Biochemist: The target is the Leviviricetes coat protein: MFADPQVVTINTVANSMPRVMTGNLTSSYSLADRTLQLNISSQITNAGRVRHTVELVKKKVAADPVTAINDTVQTTYRFIIDREGYGFTVTDVQNDVAGLVAWLSSANVAKLYGTES

The starting nanobody, numbered sequentially along its chain, is: QVKLEESGGGLVQAGGSLRLSCAASGSTSNVVLSGWFRQAPGKEREFVADIIMFDGKTYYADSVKGRFTIYRDNYKNTVYLQMNSLKPEDTAVYYCNALLYPNNKDYWGQGTQVTVSS

Co-folded model of the target and the binder:
Amino acid sequence: MFADPQVVTINTVANSMPRVMTGNLTSSYSLADRTLQLNISSQITNAGRVRHTVELVKKKVAADPVTAINDTVQTTYRFIIDREGYGFTVTDVQNDVAGLVAWLSSANVAKLYGTES
Amino acid sequence: QVKLEESGGGLVQAGGSLRLSCAASGSTSNVVLSGWFRQAPGKEREFVADIIMFDGKTYYADSVKGRFTIYRDNYKNTVYLQMNSLKPEDTAVYYCNALLYPNNKDYWGQGTQVTVSS
């Protein structure tokens, strides 16, 4: 079971998010001001595949650069592990995830932001 | 999606009380967090109080702890804010908010004015 609260540190600021929902294989955690939310879920298909999803949802107020009107904007960072129910051990998945996380350097994120592929 | 309708705002003297109501309609079973925010002129909107729908836990801004109480009536799909010992600093437009899951969207009411005179 994941802990309550969940803490995500962004640019040296620790964000402690209490649990706001729990269901079958799912939980949601949110800051009181709605600016950061972490969603954790798993789905098991009738064919025995397993999907693990983690979402970080960040919201802020920003001015439209054309109209100058303030609005709430949102970015979602979604990470998915889609696997068979067998074959890949927890250690295999841990190692594979560590590799992908290391690849998501500041430089590669900047290239993604610039729509490079 | 949900529609939120606030009521109960008005003019009250310092030390007085008001109860705000937020009636929700639409996809109300998807609401995971309900709450109240407020905005005074020239200031940013600030958090006041939350209630977590699945277990009823409540959270308050430090400036209102002990004076305000959030609670709900699940049958009426209505969330209330009881505001006691009101101060001029509580003067603001009060907005109710609902956070939905899985769409992760916030829905806001149009706001209700609370004015506390000294």
């Amino acid at each position: 079971m994941f802990a309550d609260p969940q803490v995500v540190t962004i640019n040296t600021v620790a964000n402690s998010m209490p649990r706001v929902m729990t269901g079958n294989l799912t939980s949601s955690y949110s800051l009181a001001d709605r600016t950061l939310q972490l969603n954790i879920s798993s789905q098991i298909t009738n064919a025995g595949r397993v999907r693990h999803t983690v979402e970080l949802v960040k919201k802020k107020v920003a001015a439209d650069p054309v109209t100058a009107i303030n609005d709430t904007v949102q970015t979602t960072y979604r990470f998915i592990i889609d696997r068979e129910g067998y074959g890949f051990t927890v250690t295999d998945v841990q190692n594979d995830v560590a590799g992908l996380v290391a690849w998501l350097s500041s430089a590669n994120v900047a290239k993604l932001y610039g729509t490079e592929s | 999606q949900v529609k939120l309708e606030e009521s109960g705002g008005g003019l009250v003297q310092a030390g007085g009380s008001l109860r705000l109501s937020c009636a929700a309609s639409g996809s109300t079973s998807n609401v995971v967090l309900s709450g109240w925010f407020r905005q005074a002129p020239g200031k940013e909107r600030e958090f006041v109080a939350d209630i977590i729908m699945f277990d009823g836990k409540t959270y308050y801004a430090d400036s209102v702890k002990g004076r305000f109480t959030i609670y709900r009536d699940n049958y009426k799909n209505t969330v209330y804010l009881q505001m006691n010992s009101l101060k001029p600093e509580d003067t603001a437009v009060y907005y109710c908010n609902a956070l939905l899951y899985p769409n992760n969207k916030d829905y806001w009411g149009q706001g209700t004015q609370v004015t506390v005179s000294s």

Structural biologist: Every structure and every effect on binding here is predicted by computation, not measured.

Biochemist: What does threonine in place of the binder's Asp50, in CDR2, do?

Structural biologist: Predicted affinity rises sharply, and this mutant becomes the template for further swaps. Asp50 forms a salt bridge with target Arg34, whereas threonine hydrogen-bonds to that arginine and rests against target Ala32. Binder Phe47, Ile52 and Tyr59 also gain contacts, though Phe54 and Asn104 lose some. A small, neutral polar residue may let this face settle closer.

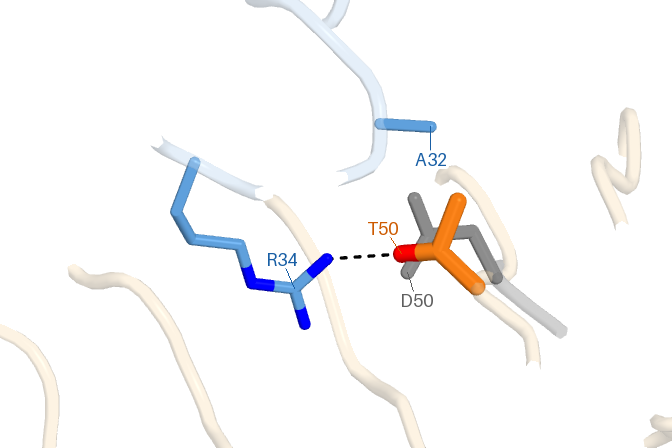
Threonine (orange, new) in place of Asp50 (gray, old), with target Ala32 and Arg34 (blue). Only one of the repeated predictions is pictured each time, with dashes for its possible hydrogen bonds; the description keeps to bonds found in a majority of the models.

Biochemist: And methionine in place of Leu33, in CDR1?

Structural biologist: The modelled interaction is about the same, so the template stays. Methionine keeps leucine's contacts with target Val20 and Arg34 and adds Ala32, to no evident benefit.

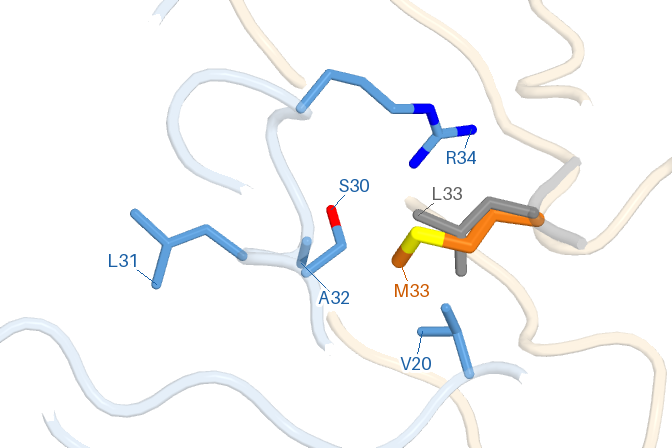
Methionine in place of Leu33, with target Val20, Ala32 and Arg34.

Biochemist: What about leucine in place of Thr50?

Structural biologist: That is expected to hurt badly, and the binder can no longer be placed reliably. Leucine is bulkier and lacks the hydroxyl that bonds to target Arg34; either could be the cause.

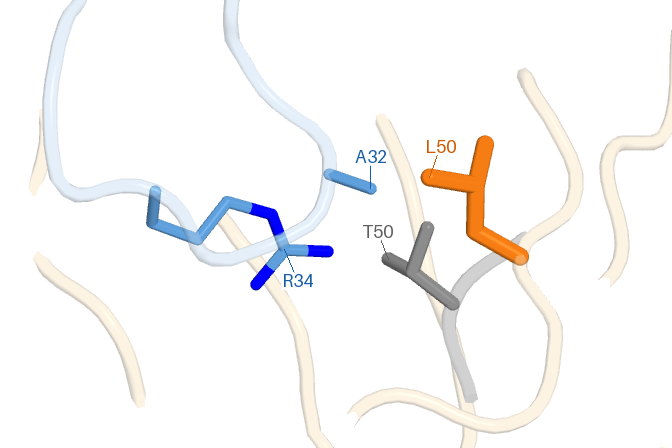
Leucine in place of Thr50, with target Ala32 and Arg34.

Biochemist: Suppose CDR3 has methionine in place of Tyr101 and serine in place of Asn104?

Structural biologist: The modelled interaction gets stronger, and both swaps enter the template. Methionine gives up tyrosine's hydrogen bond to target Thr26 but keeps Met21, Ser28 and Asn39 and adds Gln37. Serine drops asparagine's bonds to target Gln37 and Glu55, retains those to Asn39 and Lys59, and meets Val57. Slimmer side chains may suit these strands, but neither swap can be credited alone.

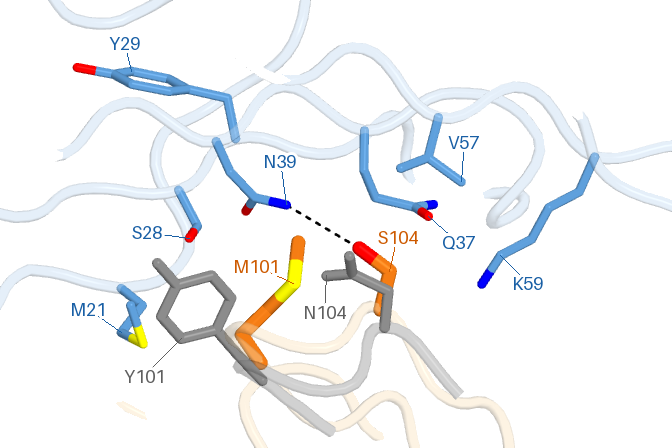
Methionine in place of Tyr101 and serine in place of Asn104, with target Met21, Ser28, Gln37, Asn39, Val57 and Lys59.

Biochemist: How about histidine in place of Val32 with tyrosine in place of Leu33?

Structural biologist: Predicted affinity falls steeply, leaving no trustworthy arrangement. The original aliphatic pair covers target Val20, Met21 and Arg34. Larger, more polar rings may fit poorly on that mostly greasy patch.

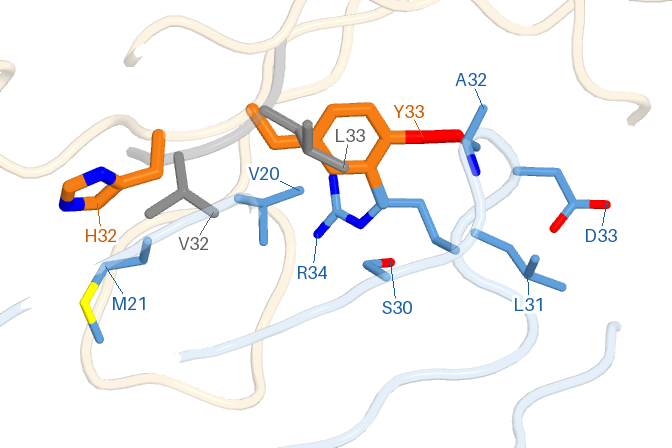
Histidine in place of Val32 and tyrosine in place of Leu33, with target Val20, Met21 and Arg34.

Biochemist: And aspartate back in place of Thr50?

Structural biologist: The modelled interaction gets much weaker. The salt bridge to target Arg34 returns and the Ala32 contact stays, but binder Ile52 leaves target Pro18, and binder Tyr59 leaves Ala32. Pairing charges here seems to matter less than seating the neighbours.

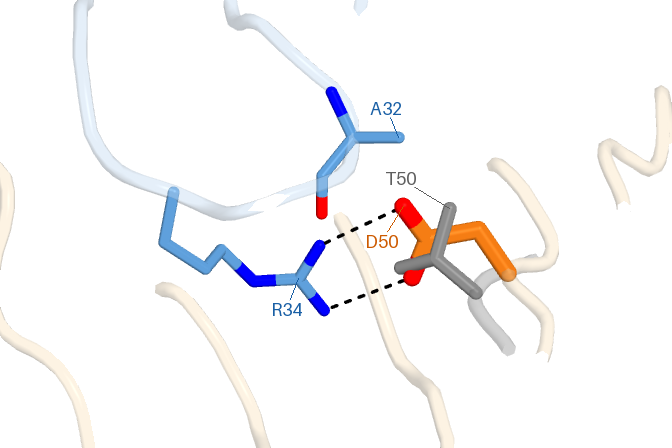
Aspartate in place of Thr50, with target Ala32 and Arg34.

Biochemist: What comes of methionine in place of the binder's Ser34 and serine in place of Leu100?

Structural biologist: Together they are expected to help, and the template takes both. The contacts don't explain why. Position 34, in CDR1, only grazes target Arg34 either way, and position 100, in CDR3, has no lasting partner. Meanwhile binder Met101, Ser104 and Asp106 lose their links to target Met21, Asn39 and Arg34, respectively.

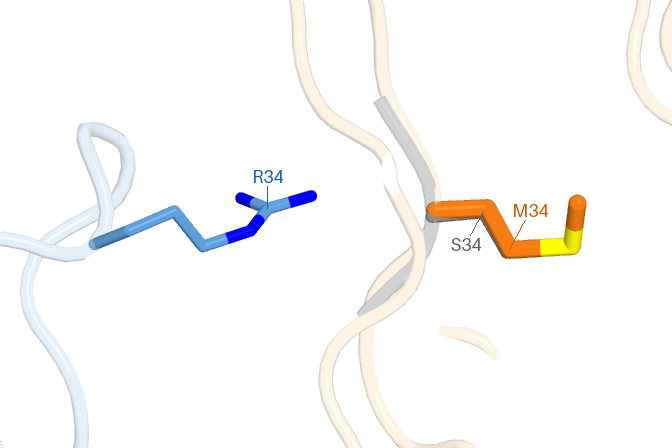
Methionine in place of binder Ser34, with target Arg34.

Biochemist: Valine in place of Phe54, plus isoleucine in place of Leu99?

Structural biologist: Predicted affinity falls a long way. In CDR2, Phe54 lies against target Arg19 and Val20, while valine scarcely reaches Val20. In CDR3, isoleucine keeps target Arg34 but loses Gln37. The lost packing probably outweighs contacts gained by binder Ser104 and Asp106, though each swap's share is unknown.

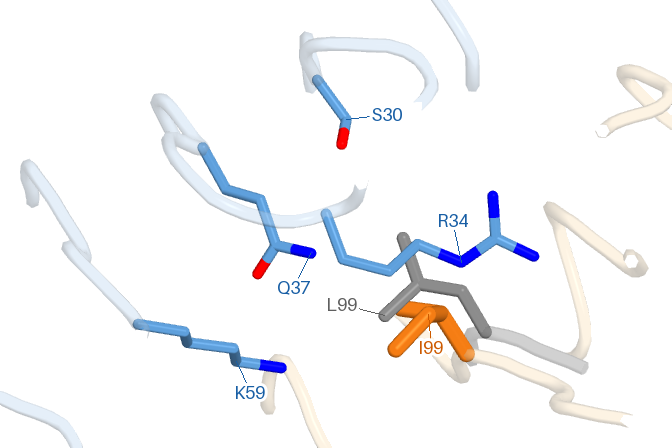
Isoleucine in place of Leu99, with target Arg34 and Gln37.

Biochemist: What does asparagine in place of Asp106 do?

Structural biologist: It weakens the modelled interaction. This CDR3 aspartate forms a salt bridge with target Lys59, whereas the similarly sized, neutral amide only brushes Lys59 and Arg34. Here the charge appears to matter.

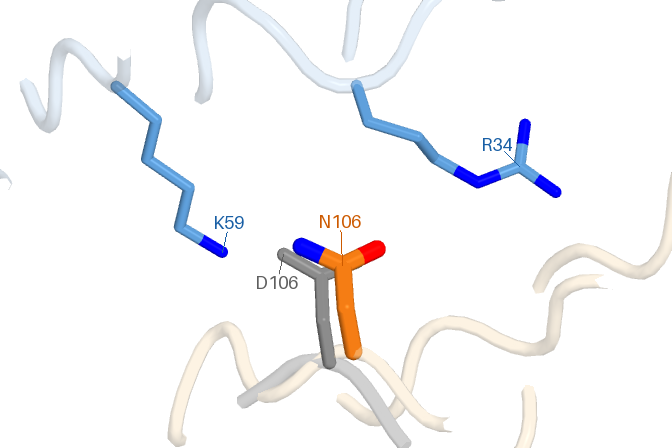
Asparagine in place of Asp106, with target Arg34 and Lys59.

Biochemist: And arginine in place of Thr50 with leucine in place of Ile52?

Structural biologist: The pair is expected to hurt greatly, and no dependable complex emerges. A long cation would crowd and repel target Arg34, and leucine might disturb isoleucine's fit on target Pro18 and Val20. Both explanations are inferences.

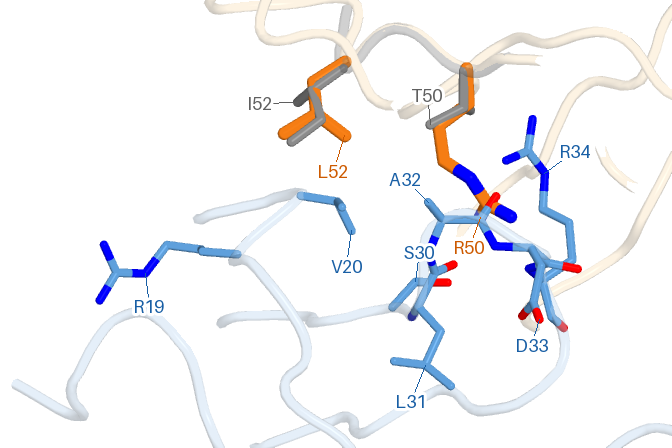
Arginine in place of Thr50 and leucine in place of Ile52, laid onto the template's pose, with target Val20, Ala32 and Arg34.

Biochemist: How does phenylalanine in place of Leu33 fare?

Structural biologist: Predicted affinity holds about level, so leucine stays. The ring keeps target Val20 and Arg34 and adds Ser30, Leu31 and Ala32, while binder Ile52 loses target Pro18. There seems to be room for bulk but no reward.

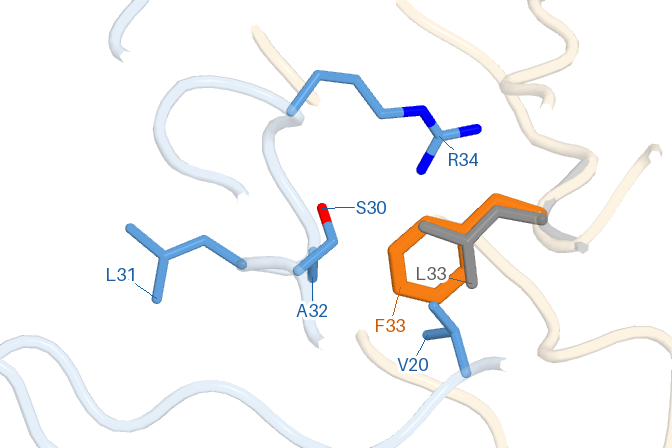
Phenylalanine in place of Leu33, with target Val20, Ser30, Leu31, Ala32 and Arg34.

Biochemist: Leucine in place of Met53?

Structural biologist: No real change is expected, and the template keeps methionine. Neither side chain at this CDR2 position steadily engages the target.

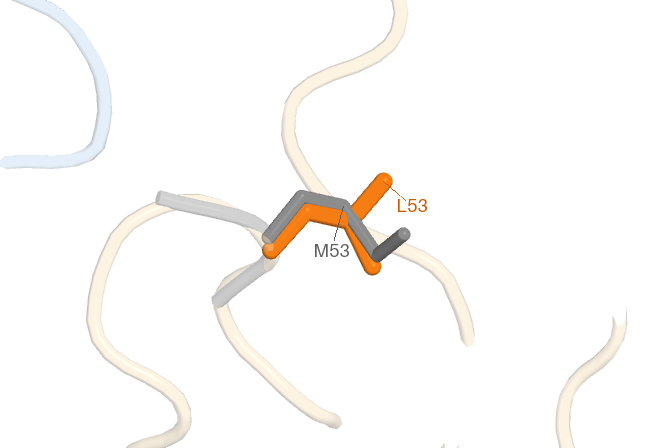
Leucine in place of Met53, with no target residue near enough to draw.

Biochemist: What about leucine in place of Pro102?

Structural biologist: This mutant's modelled interaction is far weaker. Proline sits against target Met21, and its backbone hydrogen-bonds to Asn39; leucine does neither. Binder Met101 also loses target Gln37, although Asp106 regains its bridge to target Arg34. Proline's rigidity may hold CDR3 in shape against the strands.

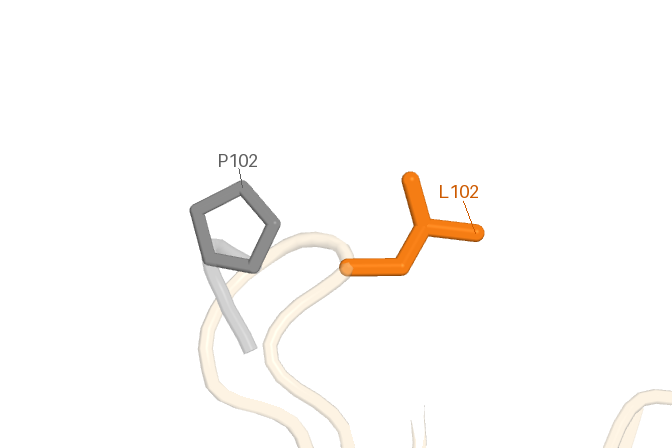
Leucine in place of Pro102, with the old binder laid onto the new pose and no target residue near enough to draw.

Biochemist: And serine in place of Phe54 with isoleucine in place of Asp106?

Structural biologist: Predicted affinity drops heavily, and the binder's position becomes uncertain. The swaps remove both the ring that covers target Arg19 and Val20 and the charge that pairs with Lys59. Either loss could contribute.

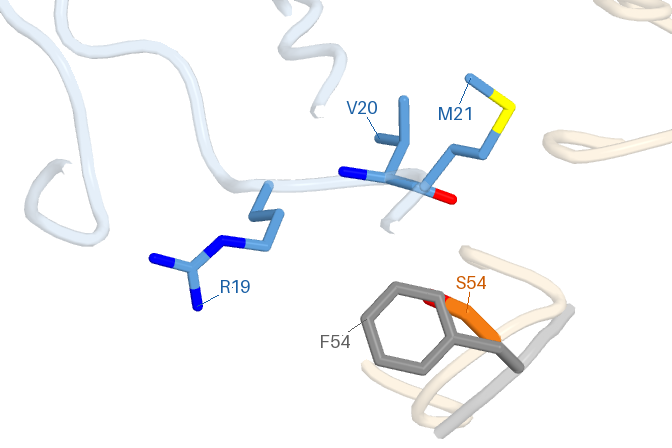
Serine in place of Phe54, laid onto the template's pose, with target Arg19, Val20 and Met21.

Biochemist: What happens with isoleucine in place of Thr50?

Structural biologist: It is expected to hurt severely, with no reliable placement on the target. Isoleucine branches like threonine, but its larger side chain cannot hydrogen-bond to target Arg34. Branching alone apparently isn't enough.

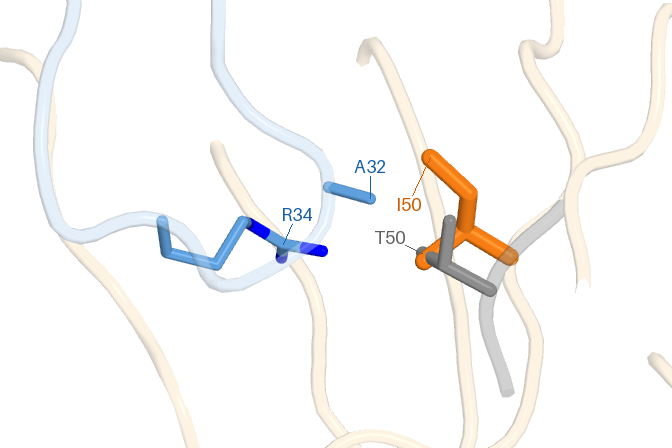
Isoleucine in place of Thr50, with target Ala32 and Arg34.

Biochemist: Leucine in place of the binder's Thr28, with tyrosine in place of Met101?

Structural biologist: The modelled interaction gets weaker. Position 28, in CDR1, makes no sustained contact either way. Tyrosine regains target Met21, Thr26 and Asn39 but loses Gln37, and the hydrogen bond to Asn39 passes from binder Pro102's backbone to Ser104. The ring may shift CDR3 unfavorably, though the other swap can't be excluded.

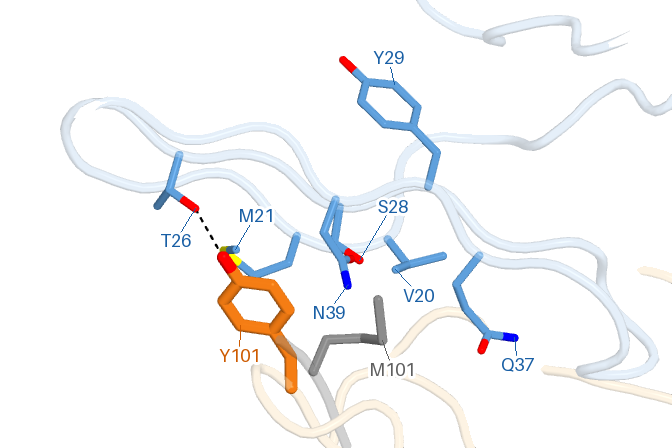
Tyrosine in place of Met101, with target Met21, Thr26, Ser28, Gln37 and Asn39.

Biochemist: How about arginine in place of Tyr59, in CDR2?

Structural biologist: Predicted affinity falls. Tyrosine spans target Pro18 and Ala32, while arginine keeps only Ala32, and binder Ile52 loses Pro18 too. A flat ring probably suits the proline better than a flexible, charged chain.

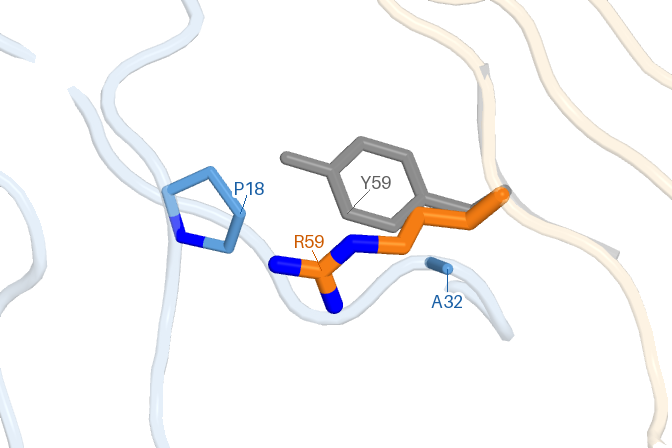
Arginine in place of Tyr59, with target Pro18 and Ala32.

Biochemist: And arginine in place of Ser104?

Structural biologist: The modelled interaction weakens greatly. Serine hydrogen-bonds to target Gln37 and Lys59 and nestles against Val57. Arginine trades all that for a salt bridge to target Glu55, approaching the like-charged Arg78, and binder Pro102 loses its bond to target Asn39. Bulk and repulsion plausibly outweigh the new bridge.

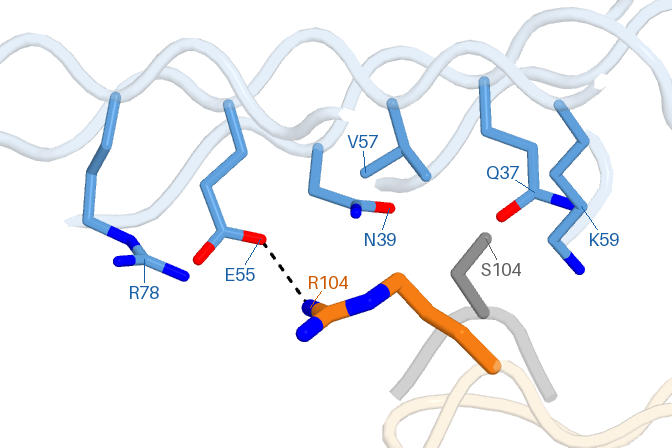
Arginine in place of Ser104, with target Gln37, Asn39, Glu55, Val57, Lys59 and Arg78.

Biochemist: Which design comes out best overall?

Structural biologist: The template carrying Met34, Thr50, Ser100, Met101 and Ser104: QVKLEESGGGLVQAGGSLRLSCAASGSTSNVVLMGWFRQAPGKEREFVATIIMFDGKTYYADSVKGRFTIYRDNYKNTVYLQMNSLKPEDTAVYYCNALSMPNSKDYWGQGTQVTVSS

Its interface is confidently modelled, and its predicted affinity is far above the starting nanobody's.

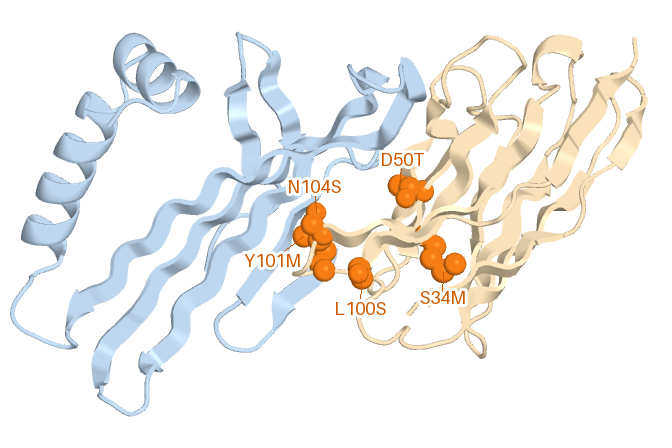
The whole final complex, with the target pale blue, the binder pale orange and the changed side chains as orange spheres.

Biochemist: So what does this target want from a binder?

Structural biologist: Around target Ala32, Asp33 and Arg34, the predictions favor small, polar threonine at binder position 50, alongside Phe37, Phe47, Asn97 and Leu99. Over the target's stretch from Pro18 to Met21, they favor hydrophobic cover from binder Val32, Leu33, Ile52, Phe54 and Tyr59, with methionine or phenylalanine tolerated at 33. Along the strands, they favor a CDR3 with rigid Pro102, the combination of flexible Met101 and small Ser104, and an acidic residue at 106 facing target Lys59.

They argue against aspartate or larger aliphatic residues at binder position 50, arginine at 59 or 104, leucine at 102 and neutralizing 106. Shrinking Phe54 also looks unfavorable, though that evidence comes only from paired swaps. A new salt bridge is not expected to pay if it unseats the neighbouring contacts.